Fitting a nanobody to a TFIIS N-terminal domain-containing protein

The surface this nanobody covers is mostly helical, with small polar side chains set among charged and hydrophobic ones, and a few loop residues alongside. It belongs to a TFIIS N-terminal domain-containing protein from Perkinsus.

The target sequence is: MSAVSTNDKATVLTLKKRLSEPDRDLMAIIDSLSSINMDKQLLKETMIGKALNKAANADETTPRAKKAAKNLMGAWKKKIDYKPSSGDHFTG

The starting nanobody is: EVQLVESGGGLVQAGGSLRLSCAASGFTVSTYAMTWYRQAPGKEREWVAAILSGGRTIYADSVKGRFTISRDNSKNTVYLQMNSLKPEDTAVYYCNVFIITSDGDIYQYWGQGTQVTVSS

Here is the predicted structure of the unmutated complex.
Amino acid sequence: MSAVSTNDKATVLTLKKRLSEPDRDLMAIIDSLSSINMDKQLLKETMIGKALNKAANADETTPRAKKAAKNLMGAWKKKIDYKPSSGDHFTG
Amino acid sequence: EVQLVESGGGLVQAGGSLRLSCAASGFTVSTYAMTWYRQAPGKEREWVAAILSGGRTIYADSVKGRFTISRDNSKNTVYLQMNSLKPEDTAVYYCNVFIITSDGDIYQYWGQGTQVTVSS
């Protein structure tokens, strides 16, 4: 297992910033996130899961985008075997 | 139907170069992020590089500076230019795409792979 690179983290943080923008293209962001080598450390360091969940539940989010976001967060949770027992919060 | 066909693998001496191609059909490569993975004998499949729909590229640390992912939208094809090859790069290389359906489901598609062998 290789360590998380600084380019991967910077890319995720850029996508996280885009999630907070009013004119965000949520489908493009989800697609980009699906292709990133996500692991437990990267999720914890960036908190992208929390940001994506907030965007998924926003009033303007389409049913398609909401389902895609939930599917992606679910895939991340399965990949890392996440347990919310230590104070880290990851919804999905 | 979605298909990915890799080509361009082969035998090369250390320090050499190869360019892999991933010809896509059933979708437009510029619409989705495209990814290369590799799998060496006895190892888990390893993420190598991705090109995002907007053109941003990201690389595994082990290949950064040596490999370049790119795409040619007119040919619906993604490339992996591999320079300064090492024996450790020996693997089957796969291209991969996640496609988000109109319903919001996400499906992952793989090519059949192309063998790269780097001799010392």

Nothing here is measured: the structures are computed, and each verdict on binding reflects how a model rates the interface. Residues are numbered sequentially along each chain, without an antibody numbering scheme. Every replacement is made in the nanobody, on the best design so far, which we call the current lead.

What happens if we change Phe98 to Ile in CDR3, the third binding loop? Predicted binding is greatly reduced. The phenyl ring rests against target Ser34, whereas with isoleucine the nanobody cannot be placed reliably. Staying hydrophobic is apparently not enough here.

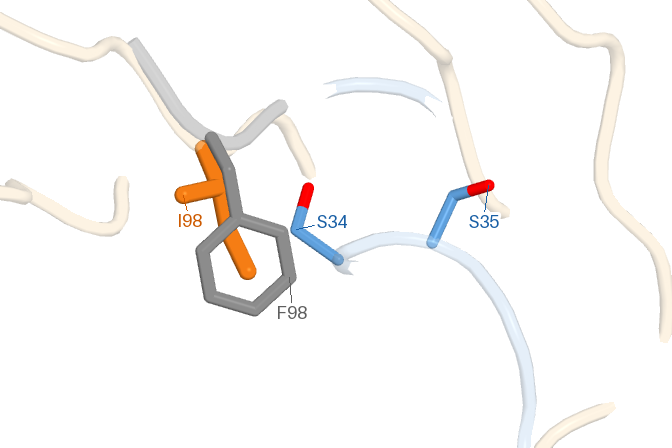
Phe98 to Ile beside target Ser34 and Ser35, with the old side chain gray, the new one orange and target residues blue. In every panel, a dashed line is a polar contact in that particular model; the description keeps to bonds found in a majority of the models.

How does Ile58 to Asp fare in CDR2? It is predicted to be severely damaging. Isoleucine lies against target Thr11 and Ile36, and the aspartate design has no dependable placement. Burying a charge against these side chains is probably costly.

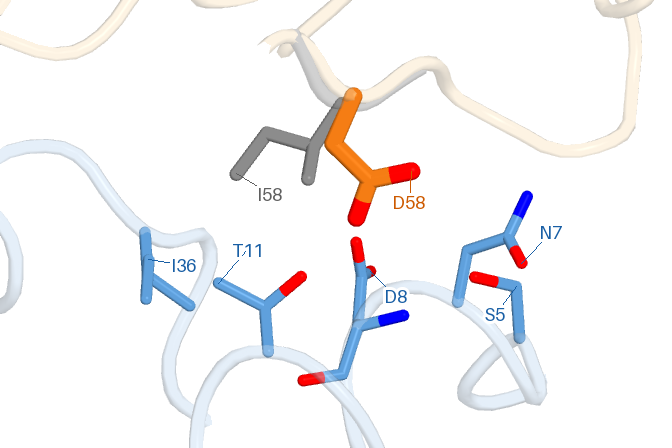
Ile58 to Asp, overlaid on the earlier pose, with target Asp8, Thr11 and Ile36.

What about Thr101 to Arg, back in CDR3? Predicted binding is improved, and this design becomes the current lead. Both residues hydrogen-bond to target Arg64 through their backbone. The new side chain has no steady partner, so the contacts leave the gain unexplained.

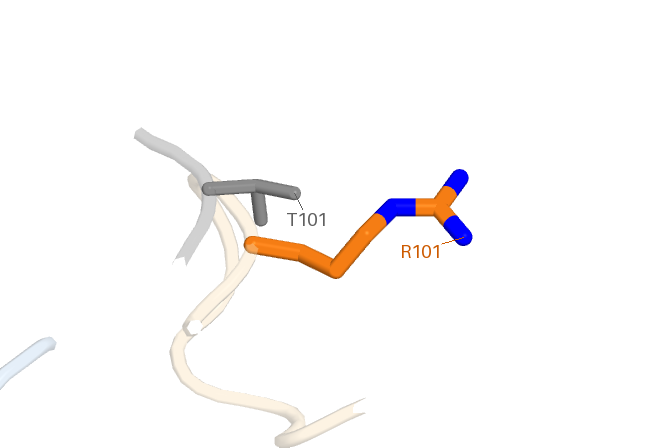
Thr101 to Arg, with no target residue close enough to draw.

Suppose we change Gln108 to Tyr, late in CDR3: what follows? Predicted binding is sharply reduced. The glutamine has no consistent target contact in the current lead, yet tyrosine leaves the whole arrangement uncertain. No lost side-chain contact accounts for this.

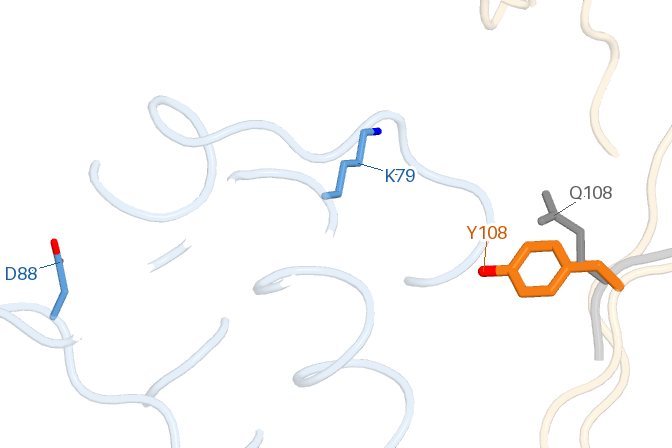
Gln108 to Tyr, with target Lys79 and Asp88.

What would you expect from Asp105 to Tyr in the same loop? The replacement is predicted to be damaging. Aspartate forms a salt bridge with target Lys67. Tyrosine instead leans on target Lys67 and Asn71, while the backbone of nanobody Asp103 gains a hydrogen bond to that lysine. These additions seem not to repay the loss of paired charges.

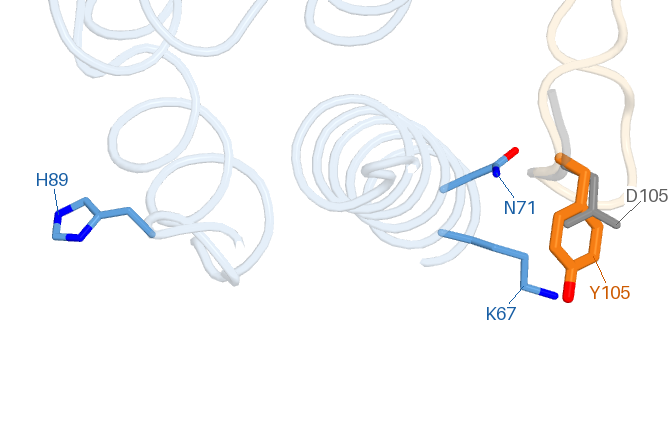
Asp105 to Tyr, with target Lys67, Asn71 and His89.

And next door, Gly104 to Gln? Predicted binding is heavily reduced. The glycine makes a backbone-to-backbone hydrogen bond with target Ala68, and with glutamine no trustworthy complex emerges. Two main chains this close may leave no room for a side chain.

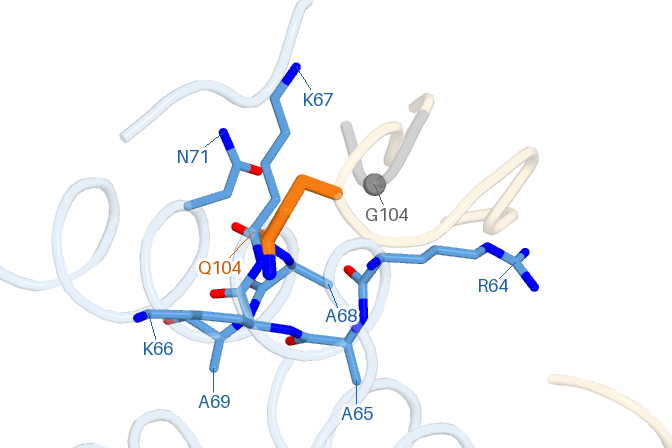
Gly104 to Gln, overlaid on the earlier pose, with target Arg64, Lys67, Ala68 and Asn71.

Turning to CDR1, what does Thr35 to Leu do? It is predicted to be very damaging. The nanobody's threonine only grazes target Ser35, but leucine leaves the binding geometry unresolved. A lightly engaged position may still be too cramped for a larger residue.

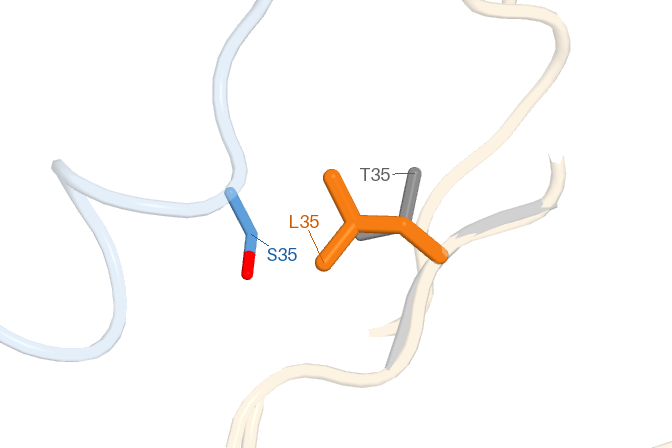
Nanobody Thr35 to Leu, overlaid on the earlier pose, with target Ser35.

Where does Ser53 to Leu, in CDR2, leave us? Predicted binding is reduced. Serine brushes target Ser32, while leucine reaches target Ala28. That hydrophobic contact brings no net benefit, perhaps because the rest of the leucine sits where a small polar group is more comfortable.

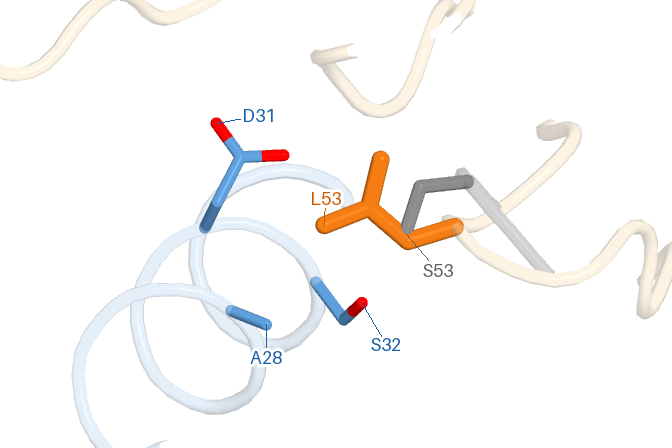
Ser53 to Leu, with target Ala28, Asp31 and Ser32.

What if we revisit CDR3 with Arg101 to Tyr? This is predicted to be strongly damaging. The backbone hydrogen bond to target Arg64 survives, but nanobody Ile58, Phe98 and Ile100 lose their contacts with target Thr11, Ser35 and Ala68, respectively. Since threonine, arginine and tyrosine all keep the same bond, the side chain may act indirectly, on how the nanobody sits.

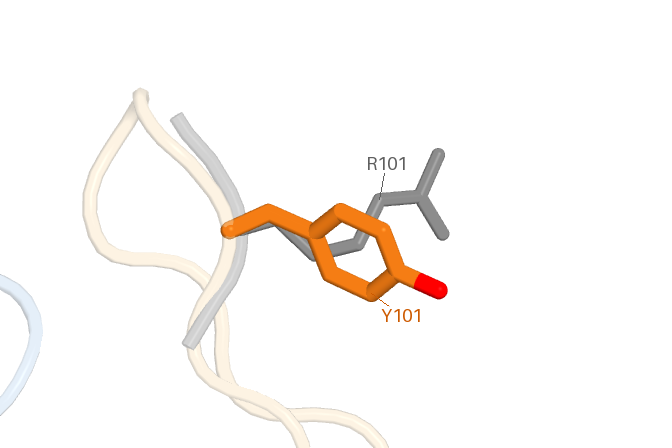
Arg101 to Tyr, with no target residue within drawing range.

How about Tyr59 to Lys, at the end of CDR2? Predicted binding is much reduced. Tyrosine skims target Ser5, Asn7 and Asp8, and lysine is just as loosely engaged with target Ser5 and Thr6. Nanobody Phe98 also loses contact with target Ser35. Such modest changes do not readily explain so large a drop.

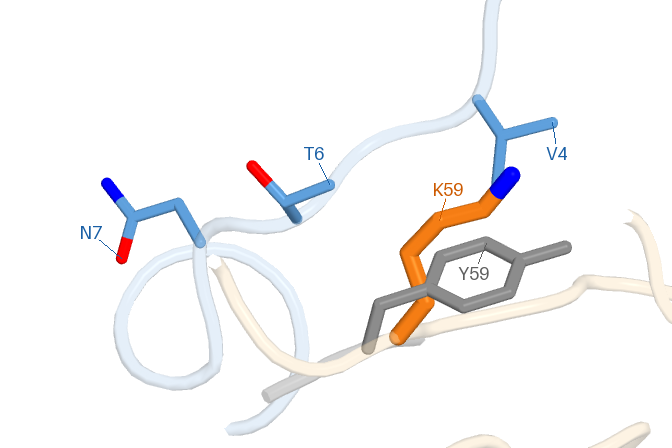
Tyr59 to Lys, with target Val4, Thr6 and Asn7.

What comes of Ala33 to Val in CDR1? The replacement is predicted to be highly damaging. Alanine nestles against target Asp31 and hydrogen-bonds to it through the backbone, while the valine design finds no convincing position. Branching so near the main chain probably obstructs that close approach.

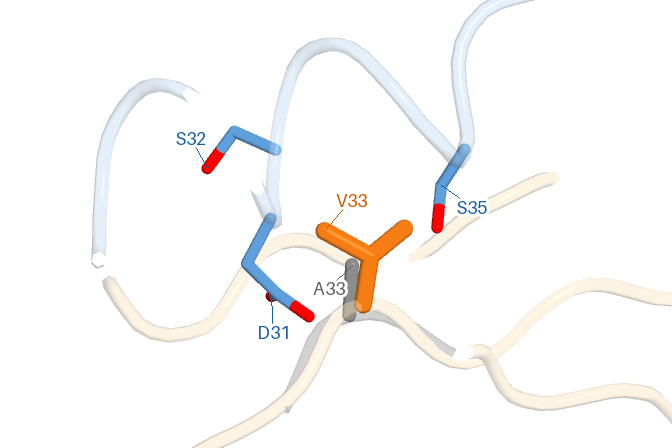
Ala33 to Val, overlaid on the earlier pose, with target Asp31, Ser32 and Ser35.

Which way does Leu52 to Asp go, in CDR2? Predicted binding is greatly reduced. Leucine rests on target Ser32, and aspartate keeps that contact and adds a hydrogen bond to it. However, the nanobody shifts: its Arg56 lets go of target Thr11, and its Phe98 parts from target Ser35. The local gain appears to be outweighed by a poorer fit elsewhere.

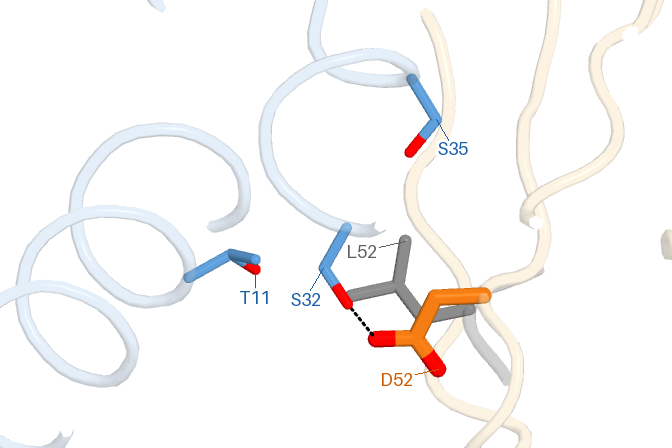
Leu52 to Asp, with target Thr11, Ser32 and Ser35.

What do you make of Ala33 to Ile in CDR1? It is predicted to be severely damaging. Alanine's snug contact and backbone bond with target Asp31 give way to an uncertain complex. Isoleucine branches at the same carbon as valine, which supports the idea that space here is tight.

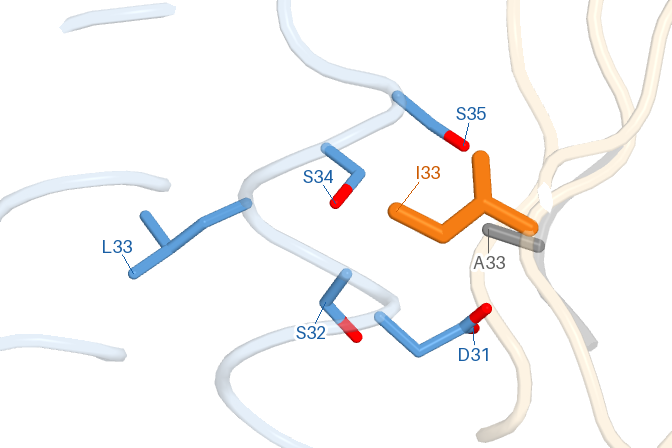
Ala33 to Ile, overlaid on the earlier pose, with target Asp31 through Ser35.

And Leu52 to Ser in CDR2? Predicted binding is steeply reduced. With serine in place of the leucine that meets target Ser32, the nanobody has no reliable seat. Serine and aspartate are both small and polar, so this position may need more of leucine's bulk.

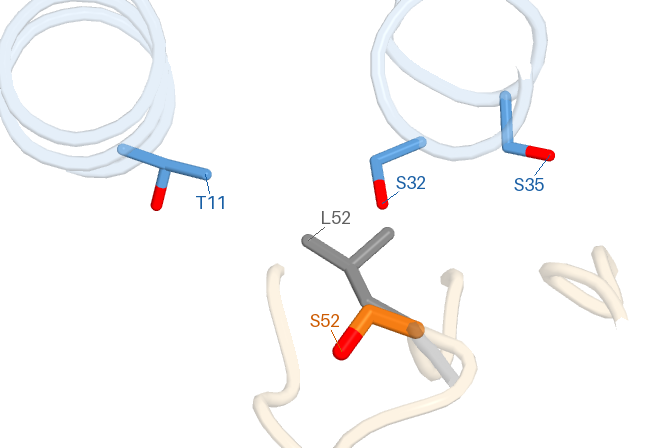
Leu52 to Ser, overlaid on the earlier pose, with target Thr11, Ser32 and Ser35.

What does Phe98 to Asn do in CDR3? It is predicted to be highly advantageous, and this design, which also carries Arg101, becomes the current lead. Where the ring lies against target Ser34 and Ser35, asparagine hydrogen-bonds to the backbone and side chain of target Ser34. Nanobody Arg56 does lose its hydrogen bond to target Thr11. An amide can both donate and accept hydrogen bonds, which plausibly suits this polar patch better than phenylalanine or isoleucine does.

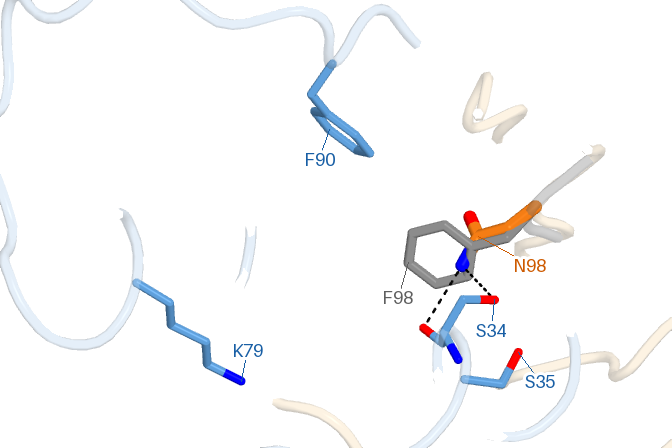
Phe98 to Asn, with target Ser34, Ser35, Lys79 and Phe90.

How does the current lead respond to Leu52 to Gln in CDR2? The replacement is predicted to be tolerated, with binding about unchanged, so the lead keeps leucine. Glutamine preserves the contact with target Ser32 and adds hydrogen bonds to its backbone and to target Ser35. Nanobody Ala50 now meets target Ser35 too, and nanobody Arg56 regains its bond to target Thr11, but nanobody Asn98 loses its bond to the side chain of target Ser34. Neutral and longer than aspartate or serine, glutamine seems able to fill leucine's place, with gains and losses roughly cancelling.

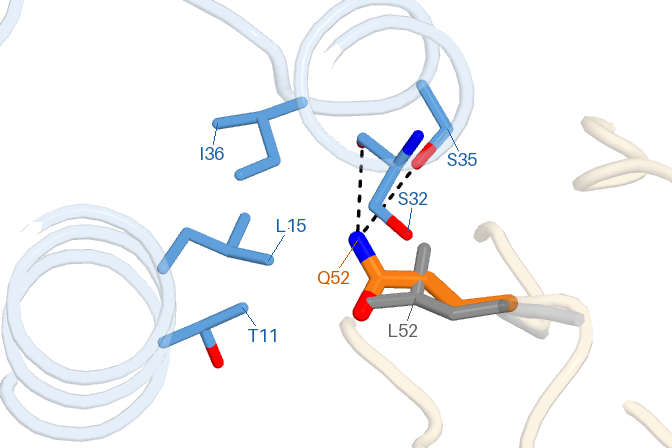
Leu52 to Gln, with target Thr11, Ser32 and Ser35.

What follows from Gly104 to Tyr in CDR3? Predicted binding is drastically reduced. Glycine pairs its backbone with that of target Ala68, whereas tyrosine, like glutamine, yields no credible arrangement. The loop probably depends on glycine's small size or on the backbone angles it allows.

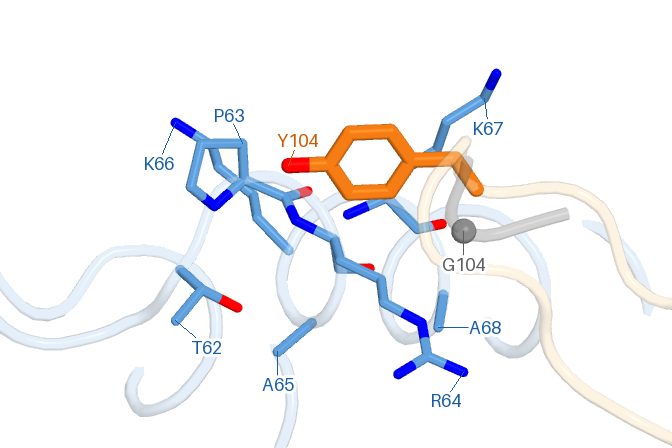
Gly104 to Tyr, overlaid on the earlier pose, with target Thr62 through Ala68.

What is your guess for Leu52 to Tyr in CDR2? It is predicted to be very damaging. Leucine fits against target Ser32, but the tyrosine design cannot be positioned with any certainty. The ring may be too large for a space that accepts leucine and glutamine.

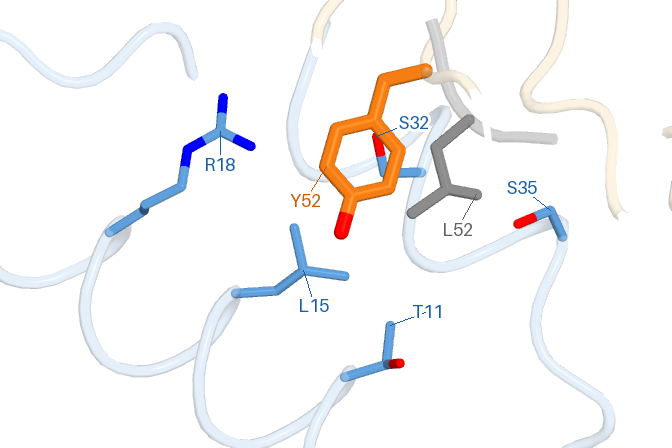
Leu52 to Tyr, with target Leu15, Arg18, Ser32 and Ser35.

How does Asp105 to Gly fare in CDR3? Predicted binding is greatly reduced. The salt bridge to target Lys67 disappears, leaving only a glancing contact with target Asn71. The backbone of nanobody Gly104 gains a hydrogen bond to that asparagine, but nanobody Ile106 comes away from target Ala68. Glycine offers neither aspartate's charge nor tyrosine's surface, and it may also loosen the loop.

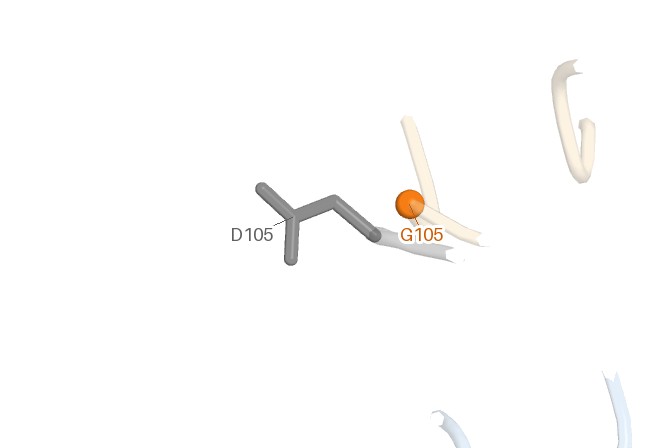
Asp105 to Gly, with the old nanobody overlaid on the new pose and no target residue near enough to draw.

The best design overall carries Thr101 to Arg and Phe98 to Asn. Its predicted binding is greatly improved over the start, and its interface is modelled with confidence.

Its sequence is: EVQLVESGGGLVQAGGSLRLSCAASGFTVSTYAMTWYRQAPGKEREWVAAILSGGRTIYADSVKGRFTISRDNSKNTVYLQMNSLKPEDTAVYYCNVNIIRSDGDIYQYWGQGTQVTVSS

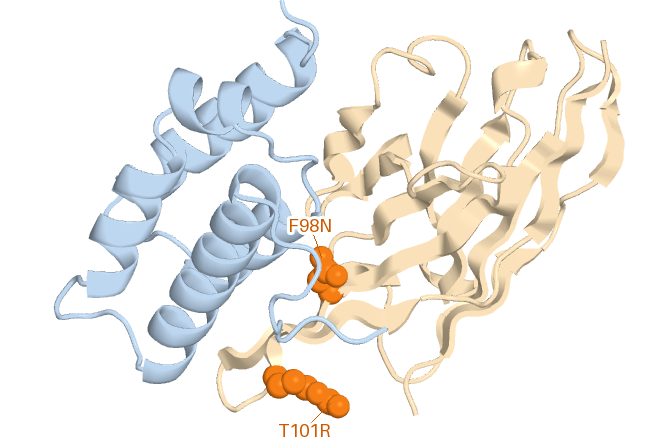
The final complex, with the target pale blue, the nanobody pale orange and its Asn98 and Arg101 side chains as orange spheres.

So what does this target want from a binder? Along target Asp31 to Asn37, the predictions favor a close fit with well-placed hydrogen bonds. Nanobody Asn98 offers an amide to target Ser34, the small Ala33 joins Tyr32 against target Asp31, and framework Trp47 engages target Ser35 and Asn37. Nanobody position 52 does best with a neutral, medium-sized side chain, leucine or glutamine, over target Ser32, and position 58 favors hydrophobic isoleucine against target Thr11 and Ile36.

Further along CDR3, the favored design sets hydrophobic Ile100 against target Met27, Ile30 and Ala68, and Ile106 against target Ala68, Asn71 and Leu72, though neither isoleucine is varied here. Between them, the predictions prefer arginine at 101, glycine at 104 for the backbone approach to target Ala68, and aspartate at 105 for target Lys67. They argue against added bulk at nanobody positions 33, 35, 53 and 104, aspartate at 52 or 58, serine at 52, lysine at 59, isoleucine at 98, tyrosine at 52, 101 or 108, and giving up the salt bridge at 105.